# Editing an antibody against a Hyphomicrobiales carrier domain

The target is a carrier domain-containing protein from Hyphomicrobiales, possibly just one domain of it.

Target sequence: MPEVLPGDELVAFLVRRIAALTKQDEASIGLETSLVDAGLQSIDAVLLCGEVEDAFQVELDPALIFDHETLGSFAAAVKGLMAA

The binder is an antibody Fv with a heavy chain (HC) and a light chain (LC), each numbered sequentially rather than by an antibody scheme.

Starting design: VH: DVQLQESGPSLVKPSQTLSLTCSVTGDSITSGAWSWIRKFPGNRLEYMGFVYHRGKAYYNPSLKSRISITRDTSKNQYYLDLNSVTTEDTATYYCANFNLTYWGQGTLVTVSA VL: DIVLTQSPATLSVTPGNSVSLSCRASQSIGDMLHWYQQKSHESPRLLIKYASTLESGIPSRFSGSGSGTDFTLSINSVETEDFGMYFCQQSRHFPLTFGGGTKLEIK

Co-folded model of the target and the binder:
Amino acid sequence: MPEVLPGDELVAFLVRRIAALTKQDEASIGLETSLVDAGLQSIDAVLLCGEVEDAFQVELDPALIFDHETLGSFAAAVKGLMAA
Amino acid sequence: DVQLQESGPSLVKPSQTLSLTCSVTGDSITSGAWSWIRKFPGNRLEYMGFVYHRGKAYYNPSLKSRISITRDTSKNQYYLDLNSVTTEDTATYYCANFNLTYWGQGTLVTVSA
Amino acid sequence: DIVLTQSPATLSVTPGNSVSLSCRASQSIGDMLHWYQQKSHESPRLLIKYASTLESGIPSRFSGSGSGTDFTLSINSVETEDFGMYFCQQSRHFPLTFGGGTKLEIK
Repeated sequence: MPEVLPGDELVAFLVRRIAALTKQDEASIGLETSLVDAGLQSIDAVLLCGEVEDAFQVELDPALIFDHETLGSFAAAVKGLMAA
Repeated sequence: DVQLQESGPSLVKPSQTLSLTCSVTGDSITSGAWSWIRKFPGNRLEYMGFVYHRGKAYYNPSLKSRISITRDTSKNQYYLDLNSVTTEDTATYYCANFNLTYWGQGTLVTVSA
Repeated sequence: DIVLTQSPATLSVTPGNSVSLSCRASQSIGDMLHWYQQKSHESPRLLIKYASTLESGIPSRFSGSGSGTDFTLSINSVETEDFGMYFCQQSRHFPLTFGGGTKLEIK
């Protein structure tokens, strides 16, 4: 399983929130985790985008998470928007 | 125990703006996400978009810049504005929560000269 | 957009018999497929969520199965109150989309 690197605050946040929303251990969630296969419901995915906006002061299209297959791909897209 | 009810005009002229209100009781619209859906003659359903936290909205690309979904949290209401309507926008309009478990009764809007 | 194709378009059945309605997605949507019933002059009513989970208050004669691209709604021993339109809806990809519907009518 891909592991979350220490010090990456966005990825750590996503791991924590996705684990809570899907009722899994954080250790089972990593960069290669499939958002669909992890059981993240569509409403939770939309609301998670809002949580990321609040926590990281970034503006996201709420559909962005639907465009990405993995946590890592989504996180990379968000990081790109944070750097802008 | 969540209830949604649409209100607004039943007849709109082409090129005008179609404006509808959804009144929500039994839950606060500040939690979750809230949708508009329409059903055309012939039973085709189209998801139009939603509004969620801080009043941000997402719109079906098929509606592009014609659509606006907004809310007023003090009234626990959210709204649909559809600009520049044509007869092809004639449909029954529904409001619903994001998961589409609670629906309003629907309101038929006819676009006709 | 994800296209959901429902078949048949119309299904005629004698009350008491069992039926199955098909919904096929244009690409995999996992289990994120939901079934609705809509009777004349009523709003859609959720029957099955996430392919197979029966919504609270829905009779147990309704069941759902499938994953990926092929989904089935089954009604065991159809009752007269079951006649109407049935729609599938996917929630994996935005925009959310609906199937074209299956009309269940008395034979």

The site on the target is mostly helical, with hydrophobic Val36, Ile43, Val46, Pro62, Ala63 and Phe66, polar Ser42, and acidic Glu53 and Asp54. Loops add Gln41, Leu60 and Glu69. All structures and outcomes here are computed predictions, not laboratory measurements. Each trial edits the baseline, the best design so far.

## 1. HC F50V/HC K56E/LC M32F

HC Phe50 packs against target Val46 and Pro62, HC Lys56 forms salt bridges with Glu53 and Glu59, and LC Met32 grazes Leu40, Gln41 and Ser42. Does the binder bind better with these three edits?

No, it is predicted to bind far worse and cannot be placed reliably. Lost packing and an acid facing acids are plausible causes, but the edits cannot be separated.

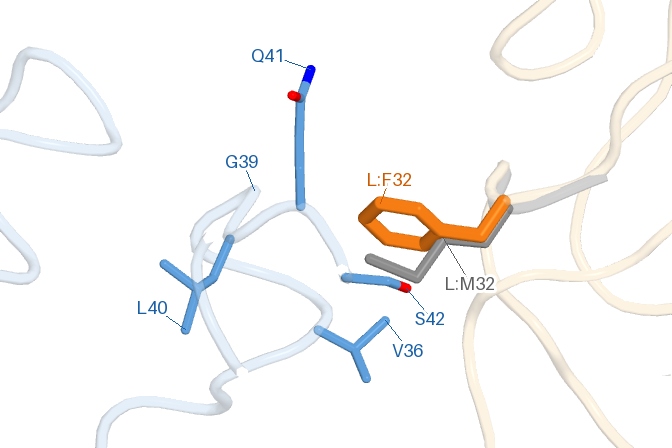
LC M32F, laid onto the earlier pose near target Val36, Leu40, Gln41 and Ser42, with the old side chain gray, the new one orange and target residues blue. Throughout, dashed lines are the polar contacts of just the one model drawn; a bond that most other predictions lack is treated as absent in the text.

## 2. HC R54K/HC K56R/LC S91D

HC Arg54 pairs with target Asp54, HC Lys56 with Glu53 and Glu59, and LC Ser91 hydrogen-bonds to Ser42. Is the binder improved by these edits?

It appears so in the prediction, and this becomes the baseline. The salt bridges survive, HC Arg56 adds packing against Glu59, and LC Asp91 both hydrogen-bonds to Ser42 and rests against it. The swaps may refine existing pairings, though none can be credited alone.

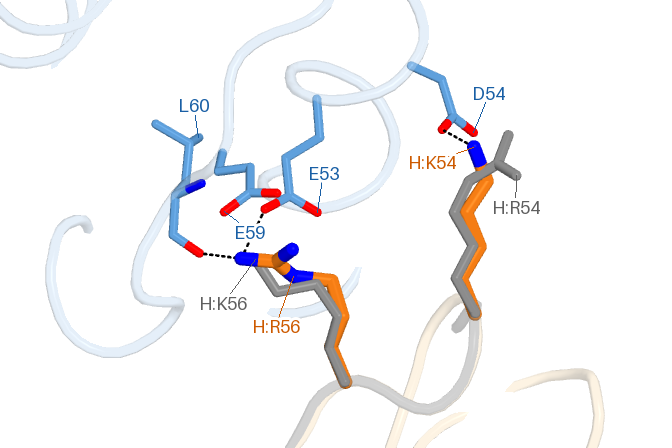
HC K56R/R54K beside target Glu53, Asp54, Glu59 and Leu60.

## 3. HC G32R/HC Y52R/LC M32L

HC Gly32 brushes target Leu47, HC Tyr52 lies against Val46 and Pro62, and LC Met32 now contacts Val36 and Ser42. What effect do these edits have?

A very unfavourable one: predicted binding suffers badly, and no dependable pose emerges. Two large, charged arginines probably suit this hydrophobic surface poorly, although the leucine may contribute.

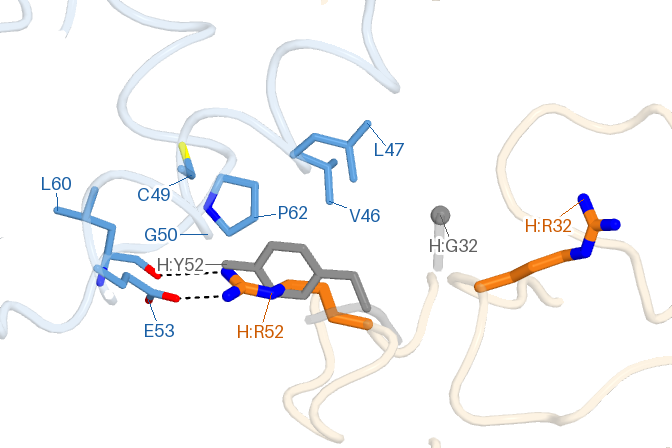
HC Y52R/G32R with target Val46, Leu47, Gly50 and Pro62.

## 4. HC R56K/HC F98L/LC R92Y

HC Arg56 pairs with target Glu53 and Glu59, and HC Phe98 covers Ser42, Ile43 and Val46. LC Arg92 lies on Val36 and forms a salt bridge with Glu69. Is binding worse or better with these edits?

Far worse, by the prediction. HC Lys56 keeps only the Glu53 bridge, HC Leu98 only Ile43, and LC Tyr92 only Val36. The losses may add up.

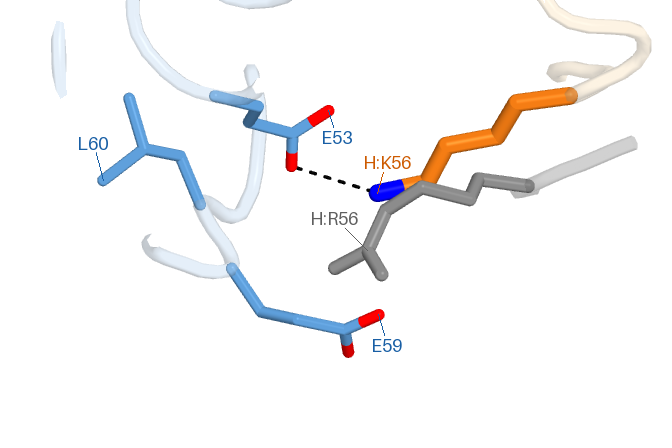
HC R56K near target Glu53, Glu59 and Leu60.

## 5. LC H93S

LC His93 only skims target Phe66. Could serine give the binder a tighter hold?

No, the modelled hold stays similar, and the baseline stands. Serine skims Phe66 too, suggesting that the histidine ring adds little.

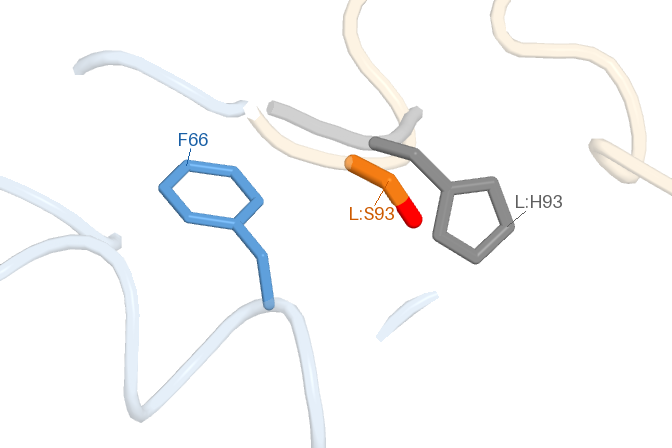
LC H93S next to target Phe66.

## 6. HC F98L

HC Phe98, in CDR-H3, spans target Ser42, Ile43 and Val46. Is leucine, on its own, harmful or helpful?

Harmful, apparently: predicted binding falls. Leucine reaches Ile43 and Val46 but loses Ser42. A broad, flat ring probably covers this stretch of helix better than a smaller, branched side chain.

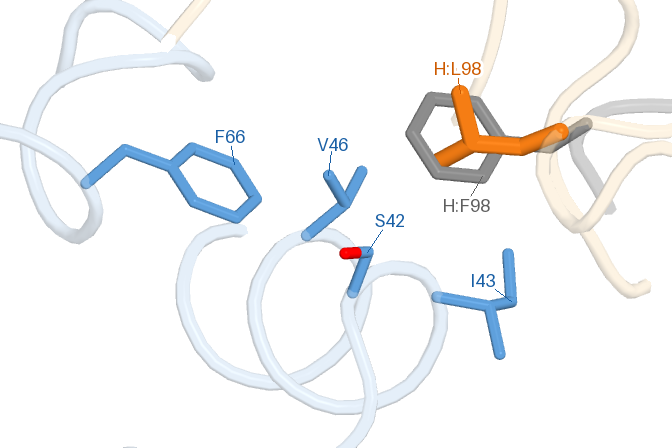
HC F98L with target Ser42, Ile43, Val46 and Phe66.

## 7. HC R56G

HC Arg56 bridges to target Glu53 and Glu59 and hydrogen-bonds to the Leu60 backbone. Does the binder bind better with glycine here?

No, computed binding is about the same, and arginine stays. Yet glycine makes no lasting contact with the target. Salt bridges can gain little over the same charges surrounded by water, which may be why these are dispensable.

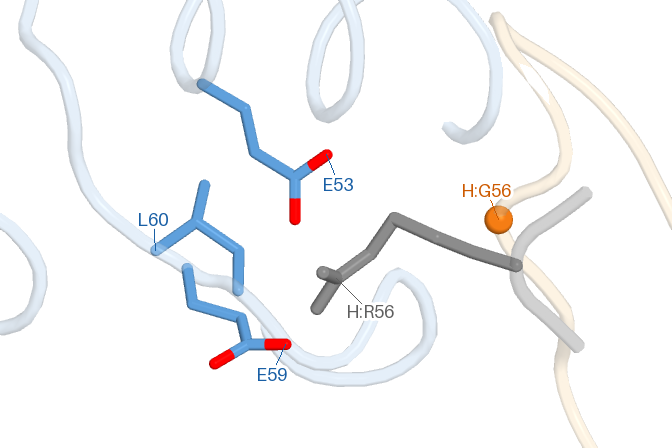
HC R56G facing target Glu53, Glu59 and Leu60.

## 8. LC R92I

LC Arg92, in CDR-L3, touches target Val36 and pairs with Glu69. Is the binder improved by isoleucine?

It appears not; predicted binding worsens sharply. Isoleucine merely grazes Val36, Ser42 and Phe66, and neighbouring LC Asp91 now bonds to Ser42 through its backbone instead. Arginine probably fits because its long stem packs while its tip reaches the acid. Tyrosine in trial 4 also lost that salt bridge.

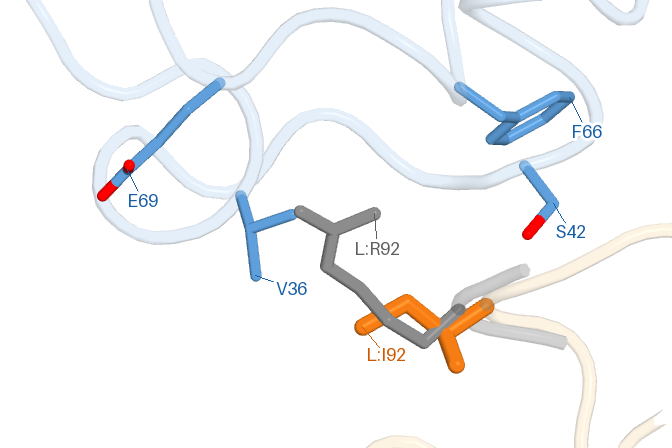
LC R92I among target Val36, Ser42, Phe66 and Glu69.

## 9. HC G32P/Y58I/F98L

HC Gly32 lightly touches target Leu47, HC Tyr58 rests on Asp61, Pro62 and Ala63, and HC Phe98 covers Ser42, Ile43 and Val46. How do these edits affect binding?

Very unfavourably in the prediction, with no trustworthy pose. F98L was already costly alone. Losing another ring and stiffening CDR-H1 with proline may deepen the damage.

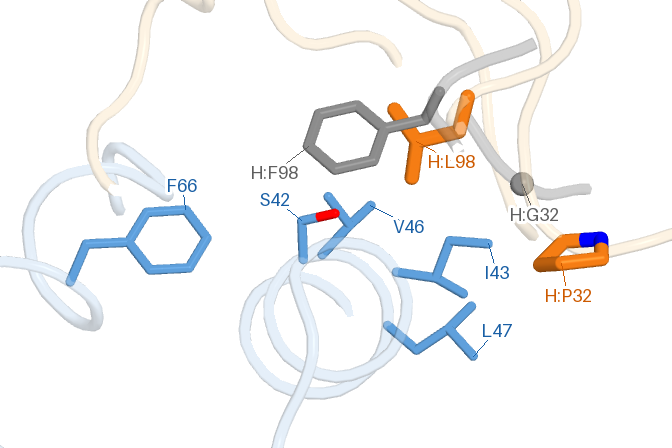
HC F98L/G32P with target Ser42, Ile43, Val46 and Leu47.

## 10. HC N99E

HC Asn99, in CDR-H3, packs against target Ile43. Is binding worse or better with glutamate?

Better, as modelled, and the edit joins the baseline. Glutamate also packs against Ile43 and makes no new salt bridge, while HC Arg56 and HC Tyr58 each lose some packing. The contacts do not explain the gain.

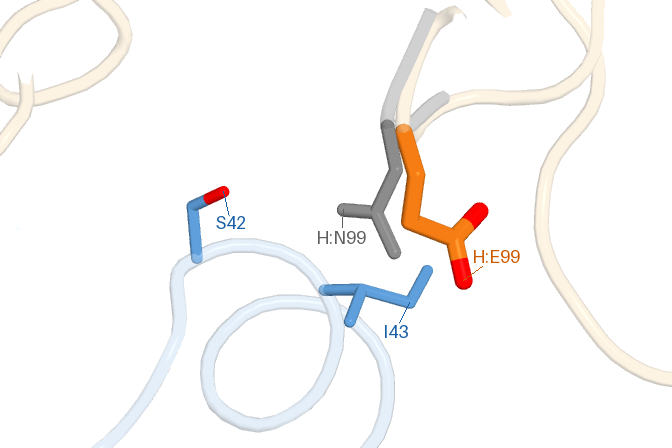
HC N99E beside target Ser42 and Ile43.

## 11. LC F94L

LC Phe94, in CDR-L3, sits against target Ala63 and Phe66. Could leucine give a tighter hold?

Yes, a tighter hold is predicted, and the edit is carried forward. Leucine keeps both contacts and adds Pro62. Its branched shape seems to fit among these three residues better than a rigid ring.

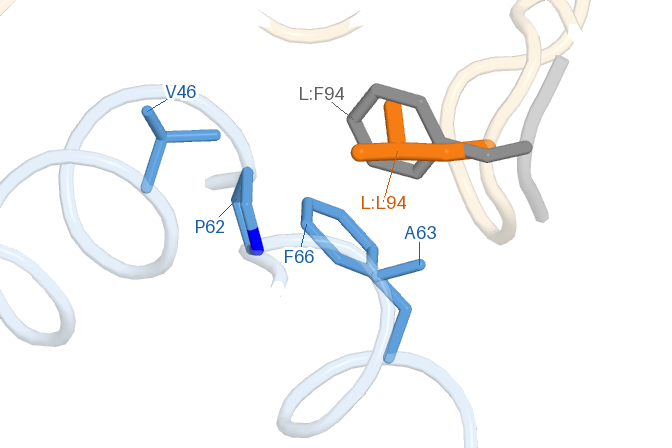
LC F94L with target Val46, Pro62, Ala63 and Phe66.

## 12. HC F50Y

HC Phe50, in CDR-H2, lies against target Val46 and Pro62. Is adding a hydroxyl to its ring harmful or helpful?

Harmful, according to the prediction. Tyrosine keeps Val46 but loses Pro62, and a new hydrogen bond from HC Tyr52 to Glu53 does not compensate. This hydrophobic spot probably has little room for a polar group.

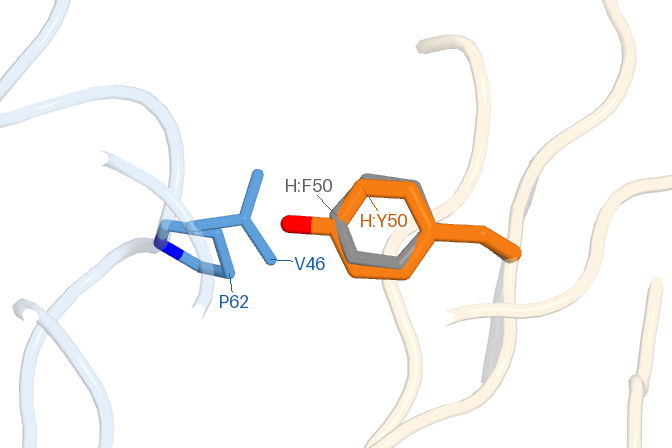
HC F50Y against target Val46 and Pro62.

## 13. HC H53Y/HC R56K/LC L94F

HC His53 packs against and hydrogen-bonds to target Gly50 and Asp54. HC Arg56 pairs with Glu53, and LC Leu94 touches Pro62, Ala63 and Phe66. Does the binder bind better with these edits?

No, it is expected to bind worse. HC Tyr53 gains Glu51 but loses the Gly50 backbone bond, HC Lys56 retains Glu53, and LC Phe94 trades Pro62 for Val46. Undoing trial 11 is the likeliest cause.

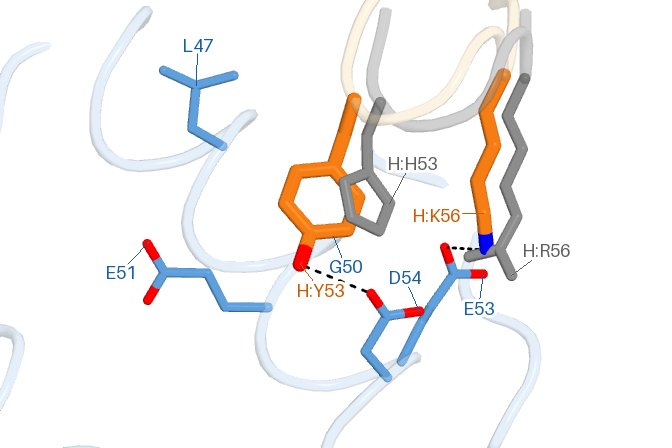
HC H53Y/R56K near target Gly50, Glu51, Glu53 and Asp54.

## 14. LC H93G

In the current baseline, LC His93 hydrogen-bonds to the backbone of target Phe66. Is the binder improved by glycine?

It appears not; the prediction hardly changes, and histidine stays. Glycine loses the bond and just brushes Phe66. Together with the serine result, this suggests a tolerant position.

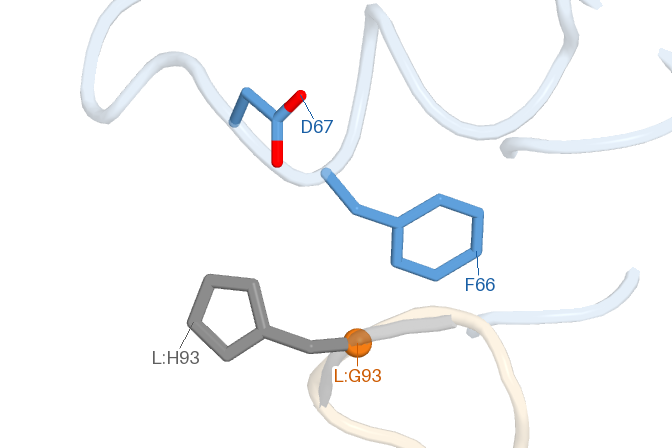
LC H93G next to target Phe66 and Asp67.

## 15. HC Y52N/HC Y58R/LC D91R

HC Tyr52 packs against target Val46 and Pro62, HC Tyr58 against Pro62, and LC Asp91 hydrogen-bonds to Ser42. What do these edits do to binding?

Predicted binding suffers greatly, and the binder shifts on the target. HC Asn52 only grazes Val46 and Gly50, HC Arg58 turns to Glu53 and the Leu60 backbone, and LC Arg91 still bonds to Ser42. HC Phe50 also leaves Pro62. The new polar contacts seem a poor exchange for the aromatic cover on that proline.

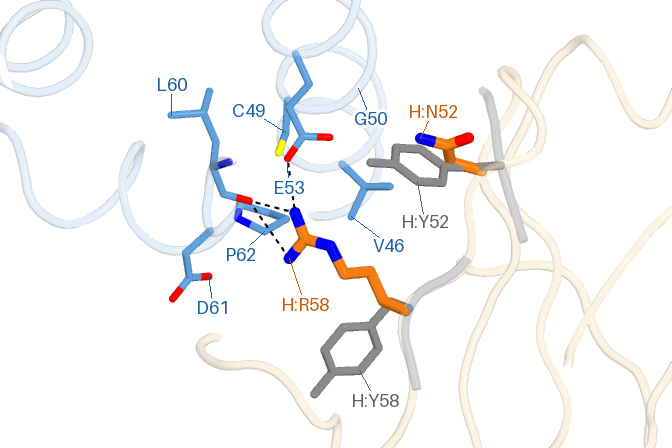
HC Y58R/Y52N near target Val46, Glu53, Leu60 and Pro62, with the old binder laid onto the new pose.

## 16. HC H53Y

HC His53 hydrogen-bonds to target Asp54 and the Gly50 backbone. Is binding worse or better with tyrosine alone?

Neither; it is predicted to stay about level, so the baseline remains. Tyrosine keeps the Asp54 bond and gives up the Gly50 bond while adding packing on Glu51, perhaps an even trade. This points to the other edits in trial 13.

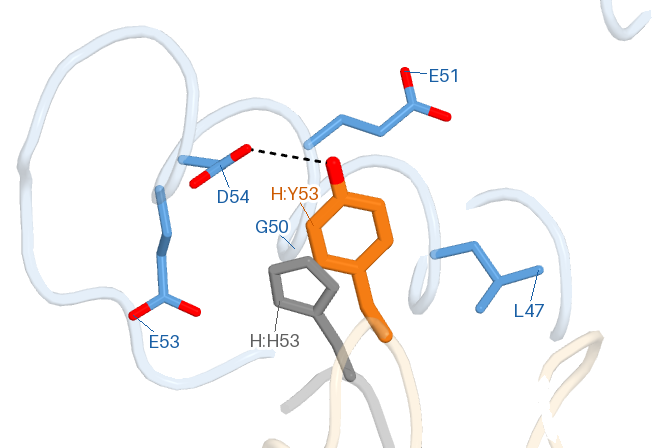
HC H53Y with target Gly50, Glu51 and Asp54.

## 17. LC Y50D

LC Tyr50, in CDR-L2, leans on target Gln41. Could aspartate tighten the hold?

No, the computed hold is similar, and the edit is not kept. Aspartate has no consistent target contact, so the packing on this loop residue probably contributes little.

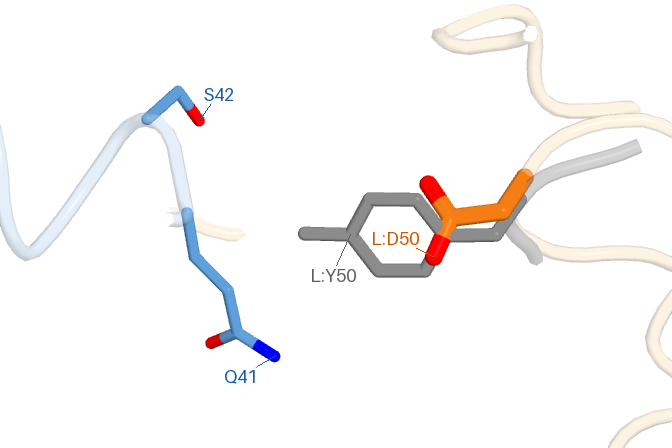
LC Y50D near target Gln41 and Ser42.

## 18. LC M32Y

LC Met32, in CDR-L1, contacts target Val36 and Ser42. Is tyrosine harmful or helpful?

Neither, apparently: predicted binding is much the same, and methionine stays. Tyrosine keeps Val36 and exchanges the Ser42 packing for a hydrogen bond to the Leu40 backbone, changes that may cancel out.

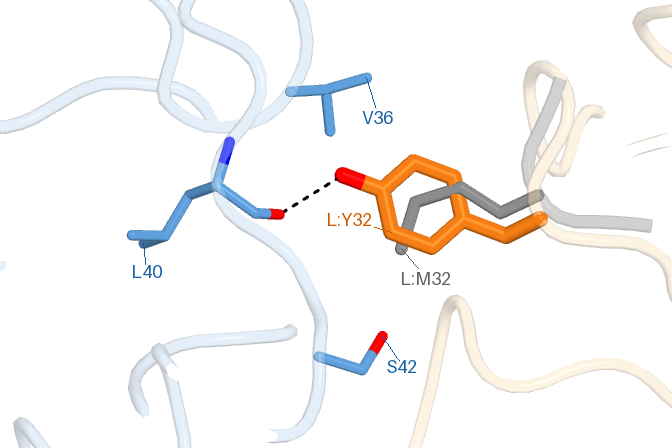
LC M32Y beside target Val36, Leu40 and Ser42.

## What this target wants from a binder

The best design comes from trial 11 and carries HC R54K/K56R/N99E and LC S91D/F94L. It is predicted to bind far better than the start, with a confidently modelled interface.

Final design: VH: DVQLQESGPSLVKPSQTLSLTCSVTGDSITSGAWSWIRKFPGNRLEYMGFVYHKGRAYYNPSLKSRISITRDTSKNQYYLDLNSVTTEDTATYYCANFELTYWGQGTLVTVSA VL: DIVLTQSPATLSVTPGNSVSLSCRASQSIGDMLHWYQQKSHESPRLLIKYASTLESGIPSRFSGSGSGTDFTLSINSVETEDFGMYFCQQDRHLPLTFGGGTKLEIK

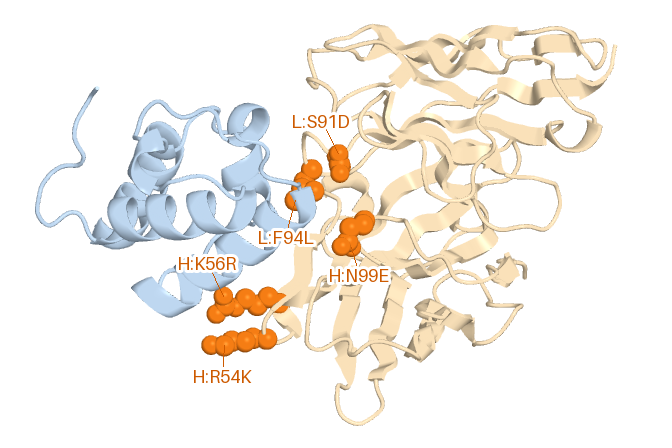
The final complex, with the target pale blue, the binder pale orange and side chains that differ from the start as orange spheres.

The predictions favour well-fitted hydrophobic cover: HC Phe98 over target Ser42, Ile43 and Val46, HC Phe50 on Val46 and Pro62, and LC Leu94 against Pro62, Ala63 and Phe66. They also favour the long, positive LC Arg92, reaching from Val36 to Glu69, and HC Glu99 beside Ile43, whose benefit is unexplained.

HC Tyr52 and HC Tyr58 on Pro62 look worth keeping, as do HC Lys54 opposite Asp54 and LC Asp91 at Ser42, though these were only changed in groups. HC positions 53 and 56 and LC positions 32, 50 and 93 tolerate the single edits tried.

The predictions argue against shrinking HC Phe98, adding a hydroxyl to HC Phe50, returning LC Leu94 to phenylalanine, or replacing LC Arg92 with a short hydrophobic residue. Less certainly, they also disfavour trading the rings over target Val46 and Pro62 for polar or charged side chains.